A nanobody against 6-carboxy-5,6,7,8-tetrahydropterin synthase

The binder covers a patch of helices and adjoining loops on bacterial 6-carboxy-5,6,7,8-tetrahydropterin synthase, where charged side chains lie among nonpolar ones.

Target sequence: MKTSITKICTFAAAHSLPGHQGKCRELHGHTYTLEVTVKGGVHSKGPAAGMVLDFADLERLMRRAVVDRLDHSHLNEVLDVVPTVEAIAGWAFARLTAQGLQVVRVRLWESPTSYAEVTA

Starting nanobody: QVQLVESGGGSVQPGESLRLSCQASGRIDRLDSMAWYRQAPGKQRELVARIFTSGSAAYGDSAWGRFTISRDNTRNTVYLQMTSLNVEDTAVYYCNGYLFPNGPSLDDPVYWGRGTQVTVSS

Co-folded model of the target and the binder:
């Protein structure tokens, strides 16, 4: 049996989309909501007994690998691609997967109603 | 700069146990995590186990229930206790260390050992 867990973090950042029509071409900000889902077995003993991974550890990894890089930043200056929500989500997926976690999905909301999702 | 040296590999029969060690030249409590990976002939390298600074661990599917990662910060050593070994566990096992630098940096220090061979044969 495989179990998955999800942790959610938020950050604020600004970007521009140079090829876009309208106001998205101008610098503007979003509050992003980052959801990361990882899978694994449930530990029977040790500090993580009863868990796939301690949520505090998952949150720390999300902050160290992704959020701390992007929060309060100008995304066009810190990423080497046009920072669409799809591109940011893909970048986050790659960085978290590099930690060896079994990442099932990354979902990145750029508003309460709009998100991109990257799956394994 | 951290150097990682694995030891404890060898040849065993199915059902037996081995304990791998990874000695670090620097302080391992300054790393965000340490891990064991393995690579069998013709396969991609895969996570076996990762241990975080809190002492919590994550395990790959192949290691779940049979292997235990632990660490001793006073000896700068990470261990992998492997039990119930089978032929599919034959691989080179690599020690890994990972550190996110402070601030907005694109370069994350990643450290790899040279590997230690584990062979399980009937």
């Amino acid at each position: 049996m495989k179990t998955s867990i999800t942790k959610i973090c938020t950050f604020a950042a600004a970007h521009s989309l140079p090829g876009h029509q309208g106001k998205c071409r101008e610098l503007h900000g979003h509050t992003y909501t980052l959801e990361v889902t990882v899978k694994g077995g449930v530990h029977s003993k040790g500090p993580a007994a009863g868990m796939v991974l301690d949520f505090a550890d998952l949150e720390r990894l999300m902050r160290r690998a992704v959020v701390d890089r992007l929060d309060h930043s100008h995304l066009n200056e810190v990423l080497d691609v046009v920072p669409t929500v799809e591109a940011i989500a893909g970048w986050a997926f790659a960085r978290l997967t590099a930690q060896g976690l079994q990442v099932v999905r990354v979902r990145l909301w750029e508003s309460p109603t709009s998100y991109a999702e990257v799956t394994a | 700069q951290v150097q990682l040296v694995e030891s404890g590999g060898g040849s065993v029969q199915p059902g037996e146990s081995l304990r791998l060690s990874c000695q670090a030249s620097g302080r391992i409590d300054r790393l965000d995590s340490m891990a064991w990976y393995r690579q069998a002939p013709g396969k991609q390298r895969e996570l076996v186990a990762r241990i975080f600074t809190s002492g919590s661990a994550a395990y790959g599917d192949s290691a779940w229930g049979r292997f235990t990662i632990s660490r001793d910060n006073t000896r700068n050593t990470v261990y992998l206790q492997m039990t119930s070994l089978n032929v599919e566990d034959t691989a080179v096992y690599y020690c890994n260390g990972y550190l996110f630098p402070n601030g907005p940096s694109l370069d994350d220090p990643v450290y790899w050992g040279r590997g230690t061979q584990v062979t399980v044969s009937s």

All structures and binding effects described here are computed, not measured. Numbering runs sequentially along each chain, without an antibody scheme. Residues belong to the binder unless marked as the target's. Each variant is compared with the parent, the best design so far, which stays in place until a replacement is named.

1. Y98W, S105T and L106F alter CDR3, where Y98 hydrogen-bonds to and packs against target Q99, while S105 and L106 graze target R69. Once they are made, the binder is predicted to grip more loosely than the parent. No reliable pose emerges; three larger side chains may crowd the loop.

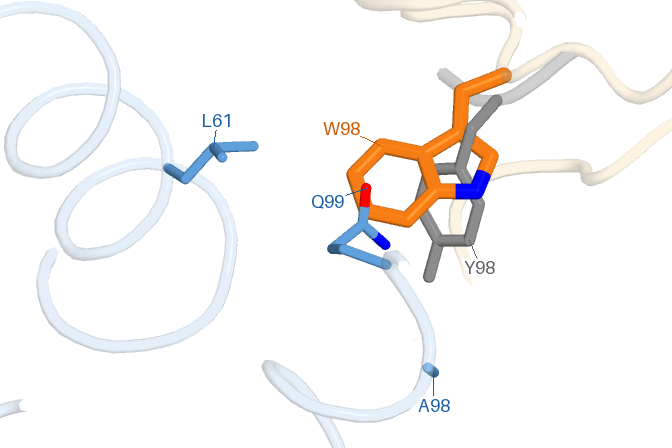
Y98W laid onto the parent's pose near target L61, A98 and Q99, with the old side chain gray, the new one orange and target residues blue. Only one of the repeated predictions is pictured each time, with dashes for its possible hydrogen bonds; the discussion ignores those that don't recur across predictions.

2. S33Q changes a CDR1 residue that brushes target Q99. In CDR2, R50T replaces a hydrogen-bond donor to that glutamine's backbone, and S54R a donor to target D57. Given these substitutions, the binder is expected to bind worse. Its placement is uncertain, plausibly because two polar anchors change together.

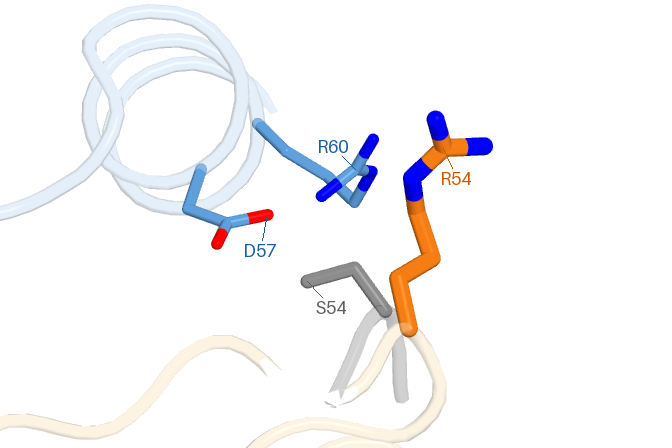
S54R laid onto the parent's pose near target D57 and R60.

3. T53S and A58L in CDR2 accompany D107P in CDR3. Of the old residues, only A58 reaches the target, lightly, at L101. This variant is a stronger predicted binder and becomes the parent. L58 packs against target G100 and L101, while framework L47 leaves target G100. S53 and P107 merely skim target R60 and R69, respectively. Added nonpolar contact is a likely contributor, though no substitution is isolated.

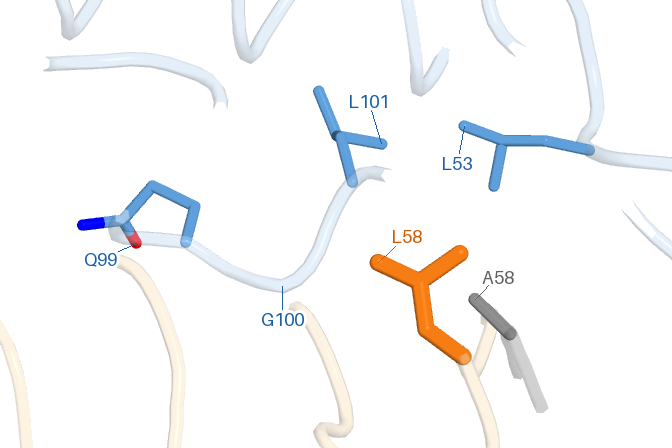
A58L with target L53, Q99, G100 and L101.

4. L58S replaces that leucine, and P104L a CDR3 proline that lies against target V78 and hydrogen-bonds through its backbone to target R69. The variant is predicted to lower affinity sharply, and has no dependable pose. Serine offers little nonpolar surface, and losing proline may loosen the loop.

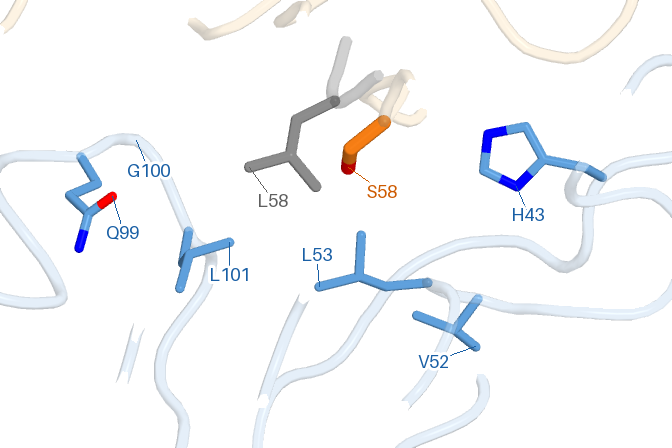
L58S with target H43, V52, L53, Q99, G100 and L101.

5. A57E, L106T and D108Y are combined. A57 grazes target H43, the L106 backbone hydrogen-bonds to target R69, and D108 forms salt bridges with target R69 and R95. With these in the sequence, computed affinity is far lower. The binding mode is unresolved, but tyrosine lacks the charge that suits those arginines, a probable cost.

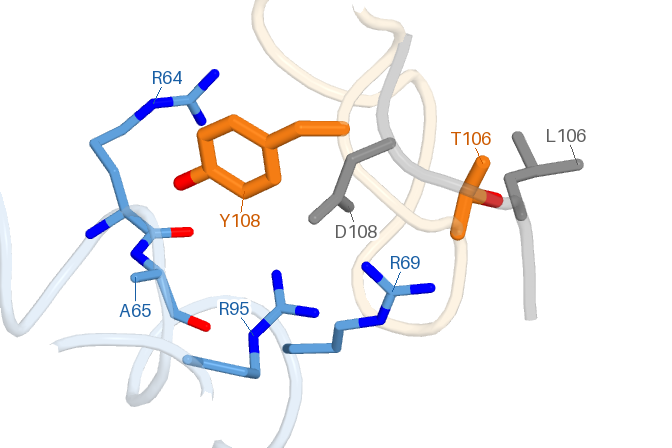
D108Y and L106T laid onto the parent's pose near target R64, A65, R69 and R95.

6. Y98N, N102D and G103D change CDR3 residues that respectively bond to target Q99, bond to target R64 and brush target R69. The modelled complex is looser than the parent's. N98 only skims target R64, neither aspartate finds a steady partner, and F100 loses its backbone bond to target R64 and its packing on target Q99. F52 gains contacts, evidently without compensating. Acidic residues seem to need precise placement even near arginines.

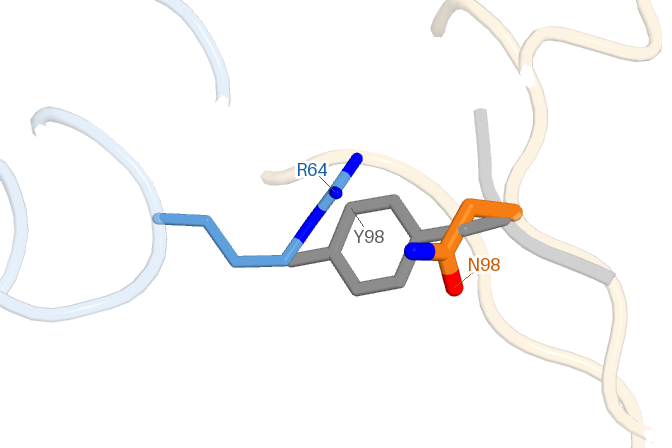
Y98N near target R64, with the parent laid onto the variant's pose.

7. S56E replaces a CDR2 serine hydrogen-bonded to target D57, Y98H the tyrosine on target Q99, and S105R a serine close to target R69. The binder is then predicted to grip far more loosely. No trustworthy pose is found, although repulsion is plausible: glutamate would approach an aspartate, and arginine another arginine.

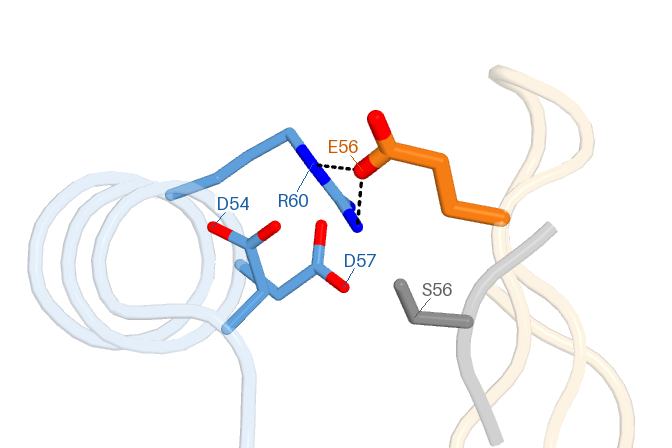
S56E with target D54, D57 and R60.

8. S56G alters the same serine, while Y59W and G103S change residues that lightly touch target H43 and R69, respectively. Given all three, the binder is expected to bind much worse, and it cannot be placed with confidence. Glycine, like glutamate, lacks the hydroxyl that bonds to target D57, which may be a shared cause.

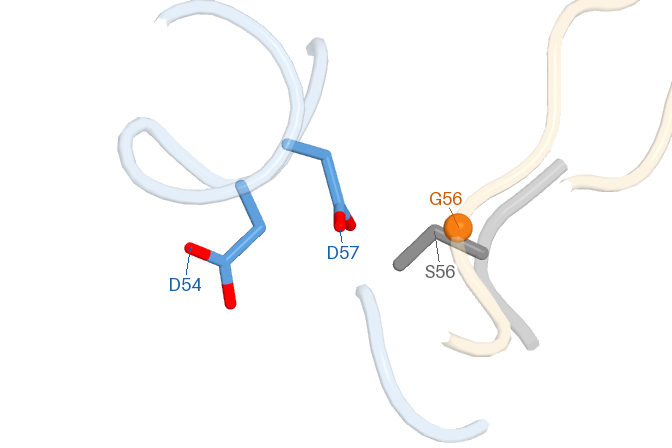
S56G laid onto the parent's pose near target D54 and D57.

9. Y98F removes the hydroxyl from the ring on target Q99, and S105G trims the serine near target R69. This variant is a weaker predicted binder. F98 now lies against target R64, and G105 makes no steady contact. L47 and F52 gain packing, but F100 loses its backbone bond to target R64 and its packing on target A65 and Q99. A more flexible CDR3 could be responsible.

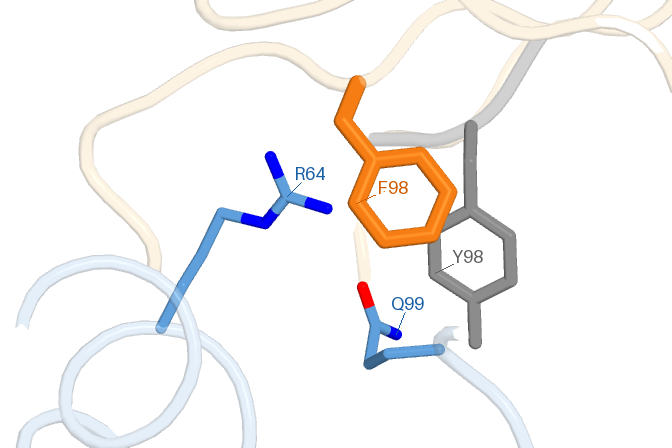
Y98F with target R64 and Q99.

10. F52L changes a CDR2 ring resting on target L61, and Y98F again alters the tyrosine bonded to target Q99. The pair is predicted to enhance affinity and is carried into the new parent. L52 packs against both target D57 and L61, perhaps fitting the helix better than a flat ring. F98 stays on target Q99, so the tyrosine's hydrogen bond appears dispensable, and the previous setback probably depended on sequence context.

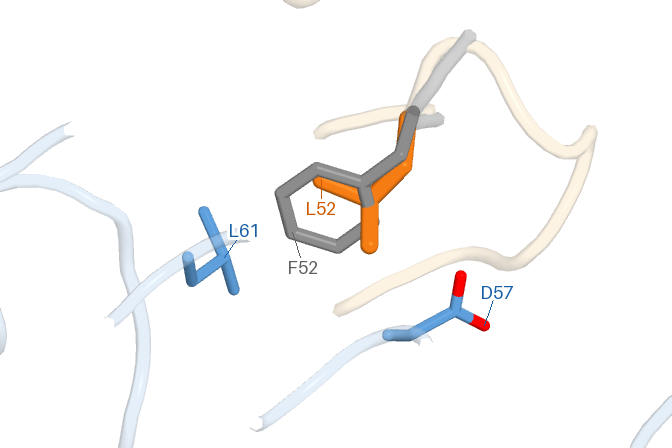
F52L with target D57 and L61.

11. F100Y, P104K and L106Y all fall in CDR3. F100 packs against target R64, A65 and Q99, P104 grazes target R69, and the L106 backbone bonds to that arginine. With these substitutions, computed affinity is lower. Y100 adds a hydrogen bond to target Q99 and packing on target R95, but K104 and Y106 only brush target R69. The lost backbone bond, or lysine's charge, may outweigh the gains.

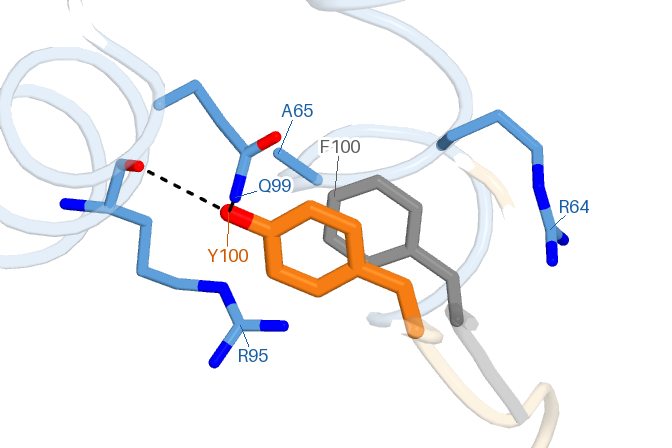
F100Y with target R64, A65, R95 and Q99.

12. S105K replaces a serine now skimming target E77, and D108S the aspartate bridging target R69 and R95. The resulting complex is predicted to be looser. K105 hardly reaches target R69 and E77, while S108 keeps only a light touch on target R69. Losing both salt bridges is the likeliest explanation.

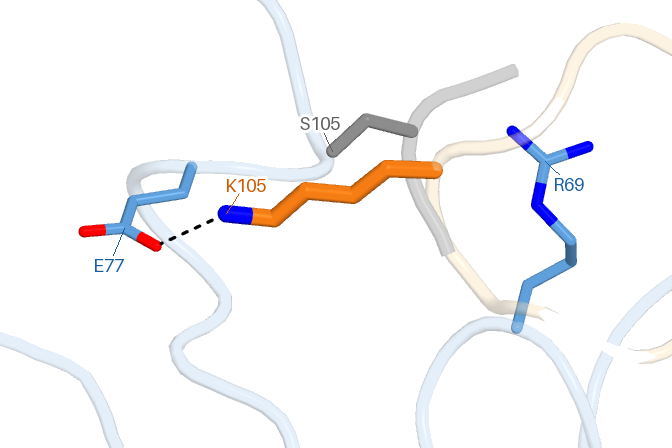
S105K with target R69 and E77.

13. S54N, L58K and P101Y replace a hydrogen-bond donor to target D57, the leucine against target L53, G100 and L101, and a proline grazing target R69. Once they are made, the expected grip is far looser. No convincing pose results; among other possible causes, lysine would bring charge to a nonpolar patch.

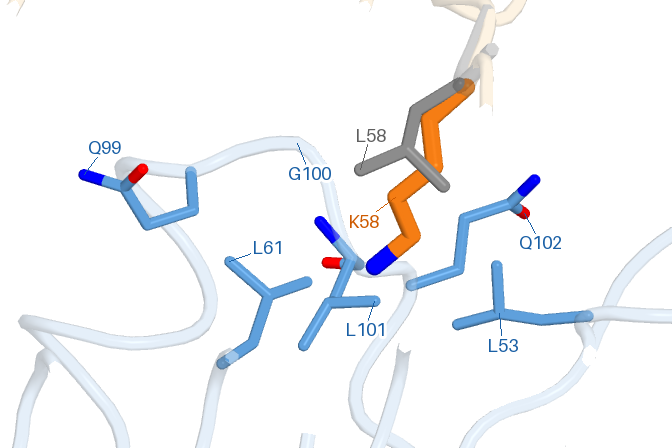
L58K laid onto the parent's pose near target L53, L61, Q99, G100, L101 and Q102.

14. L58I alters the same leucine. In CDR3, L99K changes a residue brushing target R64, and P109E one without steady contact. Given these, the binder is predicted to bind better, and it becomes the parent. I58 packs only on target G100, K99 sits near the like-charged target R64, and E109 has no steady partner. These contacts do not explain the gain, although framework D61 and W64 pick up contacts with target Q102 and V42, respectively.

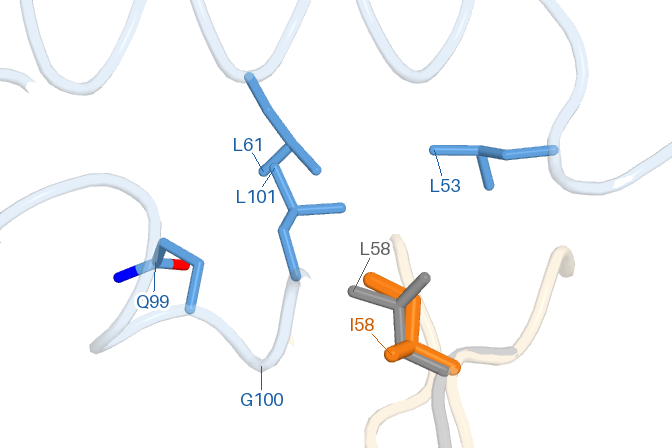
L58I with target L53, L61, Q99, G100 and L101.

15. R30S changes a CDR1 residue with no steady contact, while F98Y and K99L restore the starting residues beside target Q99 and R64. The variant is predicted to bind about as well as the parent, which is retained. S30 stays free, Y98 packs as F98 did, L99 brushes target R64, and I58 gains target L101. This suggests that K99 is not essential to the preceding gain.

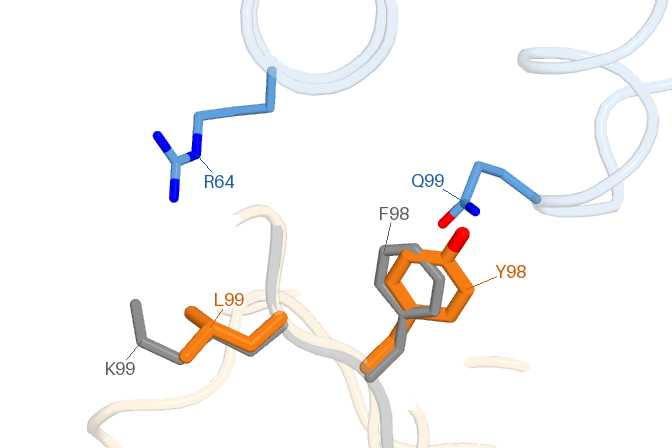
F98Y and K99L with target R64 and Q99.

16. R50A, P107L and D108G replace the arginine bonded to the target Q99 backbone, a proline skimming target R69, and the aspartate paired with target R69 and R95. The variant is predicted to lower affinity greatly. A50 scarcely reaches target Q99 and G100, the other two make no steady contact, and the pose shifts. New hydrogen bonds from S33 and Y59 apparently cannot replace the lost anchors.

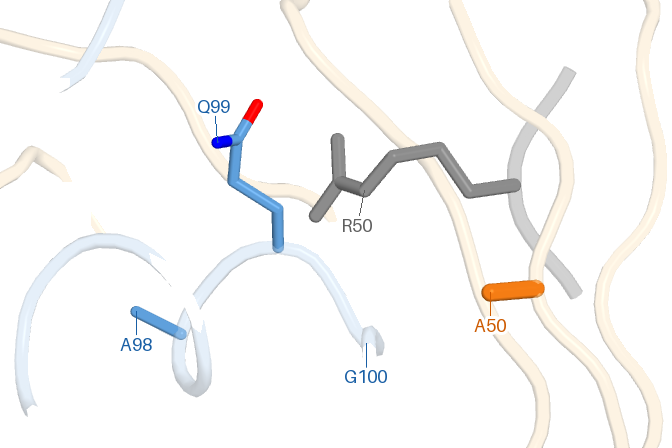
R50A with target A98, Q99 and G100.

The best design is variant 14, which carries F52L, T53S, A58I, Y98F, L99K, D107P and P109E. It has a confidently modelled interface and is predicted to bind far better than the starting nanobody.

Final sequence: QVQLVESGGGSVQPGESLRLSCQASGRIDRLDSMAWYRQAPGKQRELVARILSSGSAIYGDSAWGRFTISRDNTRNTVYLQMTSLNVEDTAVYYCNGFKFPNGPSLPDEVYWGRGTQVTVSS

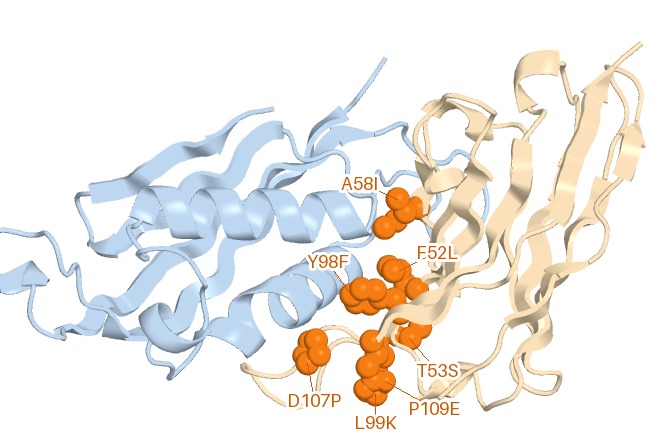
The final complex, with the target pale blue, the binder pale orange and side chains that differ from the start as orange spheres.

Against this target, the predictions favor acidic residues placed to meet its arginines: D108 for target R69 and R95, and D32 for target R64. They favor small hydroxyl side chains at 54 and 56 for target D57, and R50 for the target Q99 backbone. Nonpolar contact comes from leucine at 52 against target L61, leucine or isoleucine at 58 beside target G100, phenylalanine or tyrosine at 98 against target Q99, and F100 across target R64, A65 and Q99. P104 and L106 hold CDR3 against target R69. Framework D61 and W64, never varied, cover target K2, Q102 and G41 to H43.

The predictions disfavor neutralizing 108, shortening R50, replacing either serine at target D57, making 58 polar, and changing 104 to 106. Because the substitutions come in groups, each of these preferences remains an inference.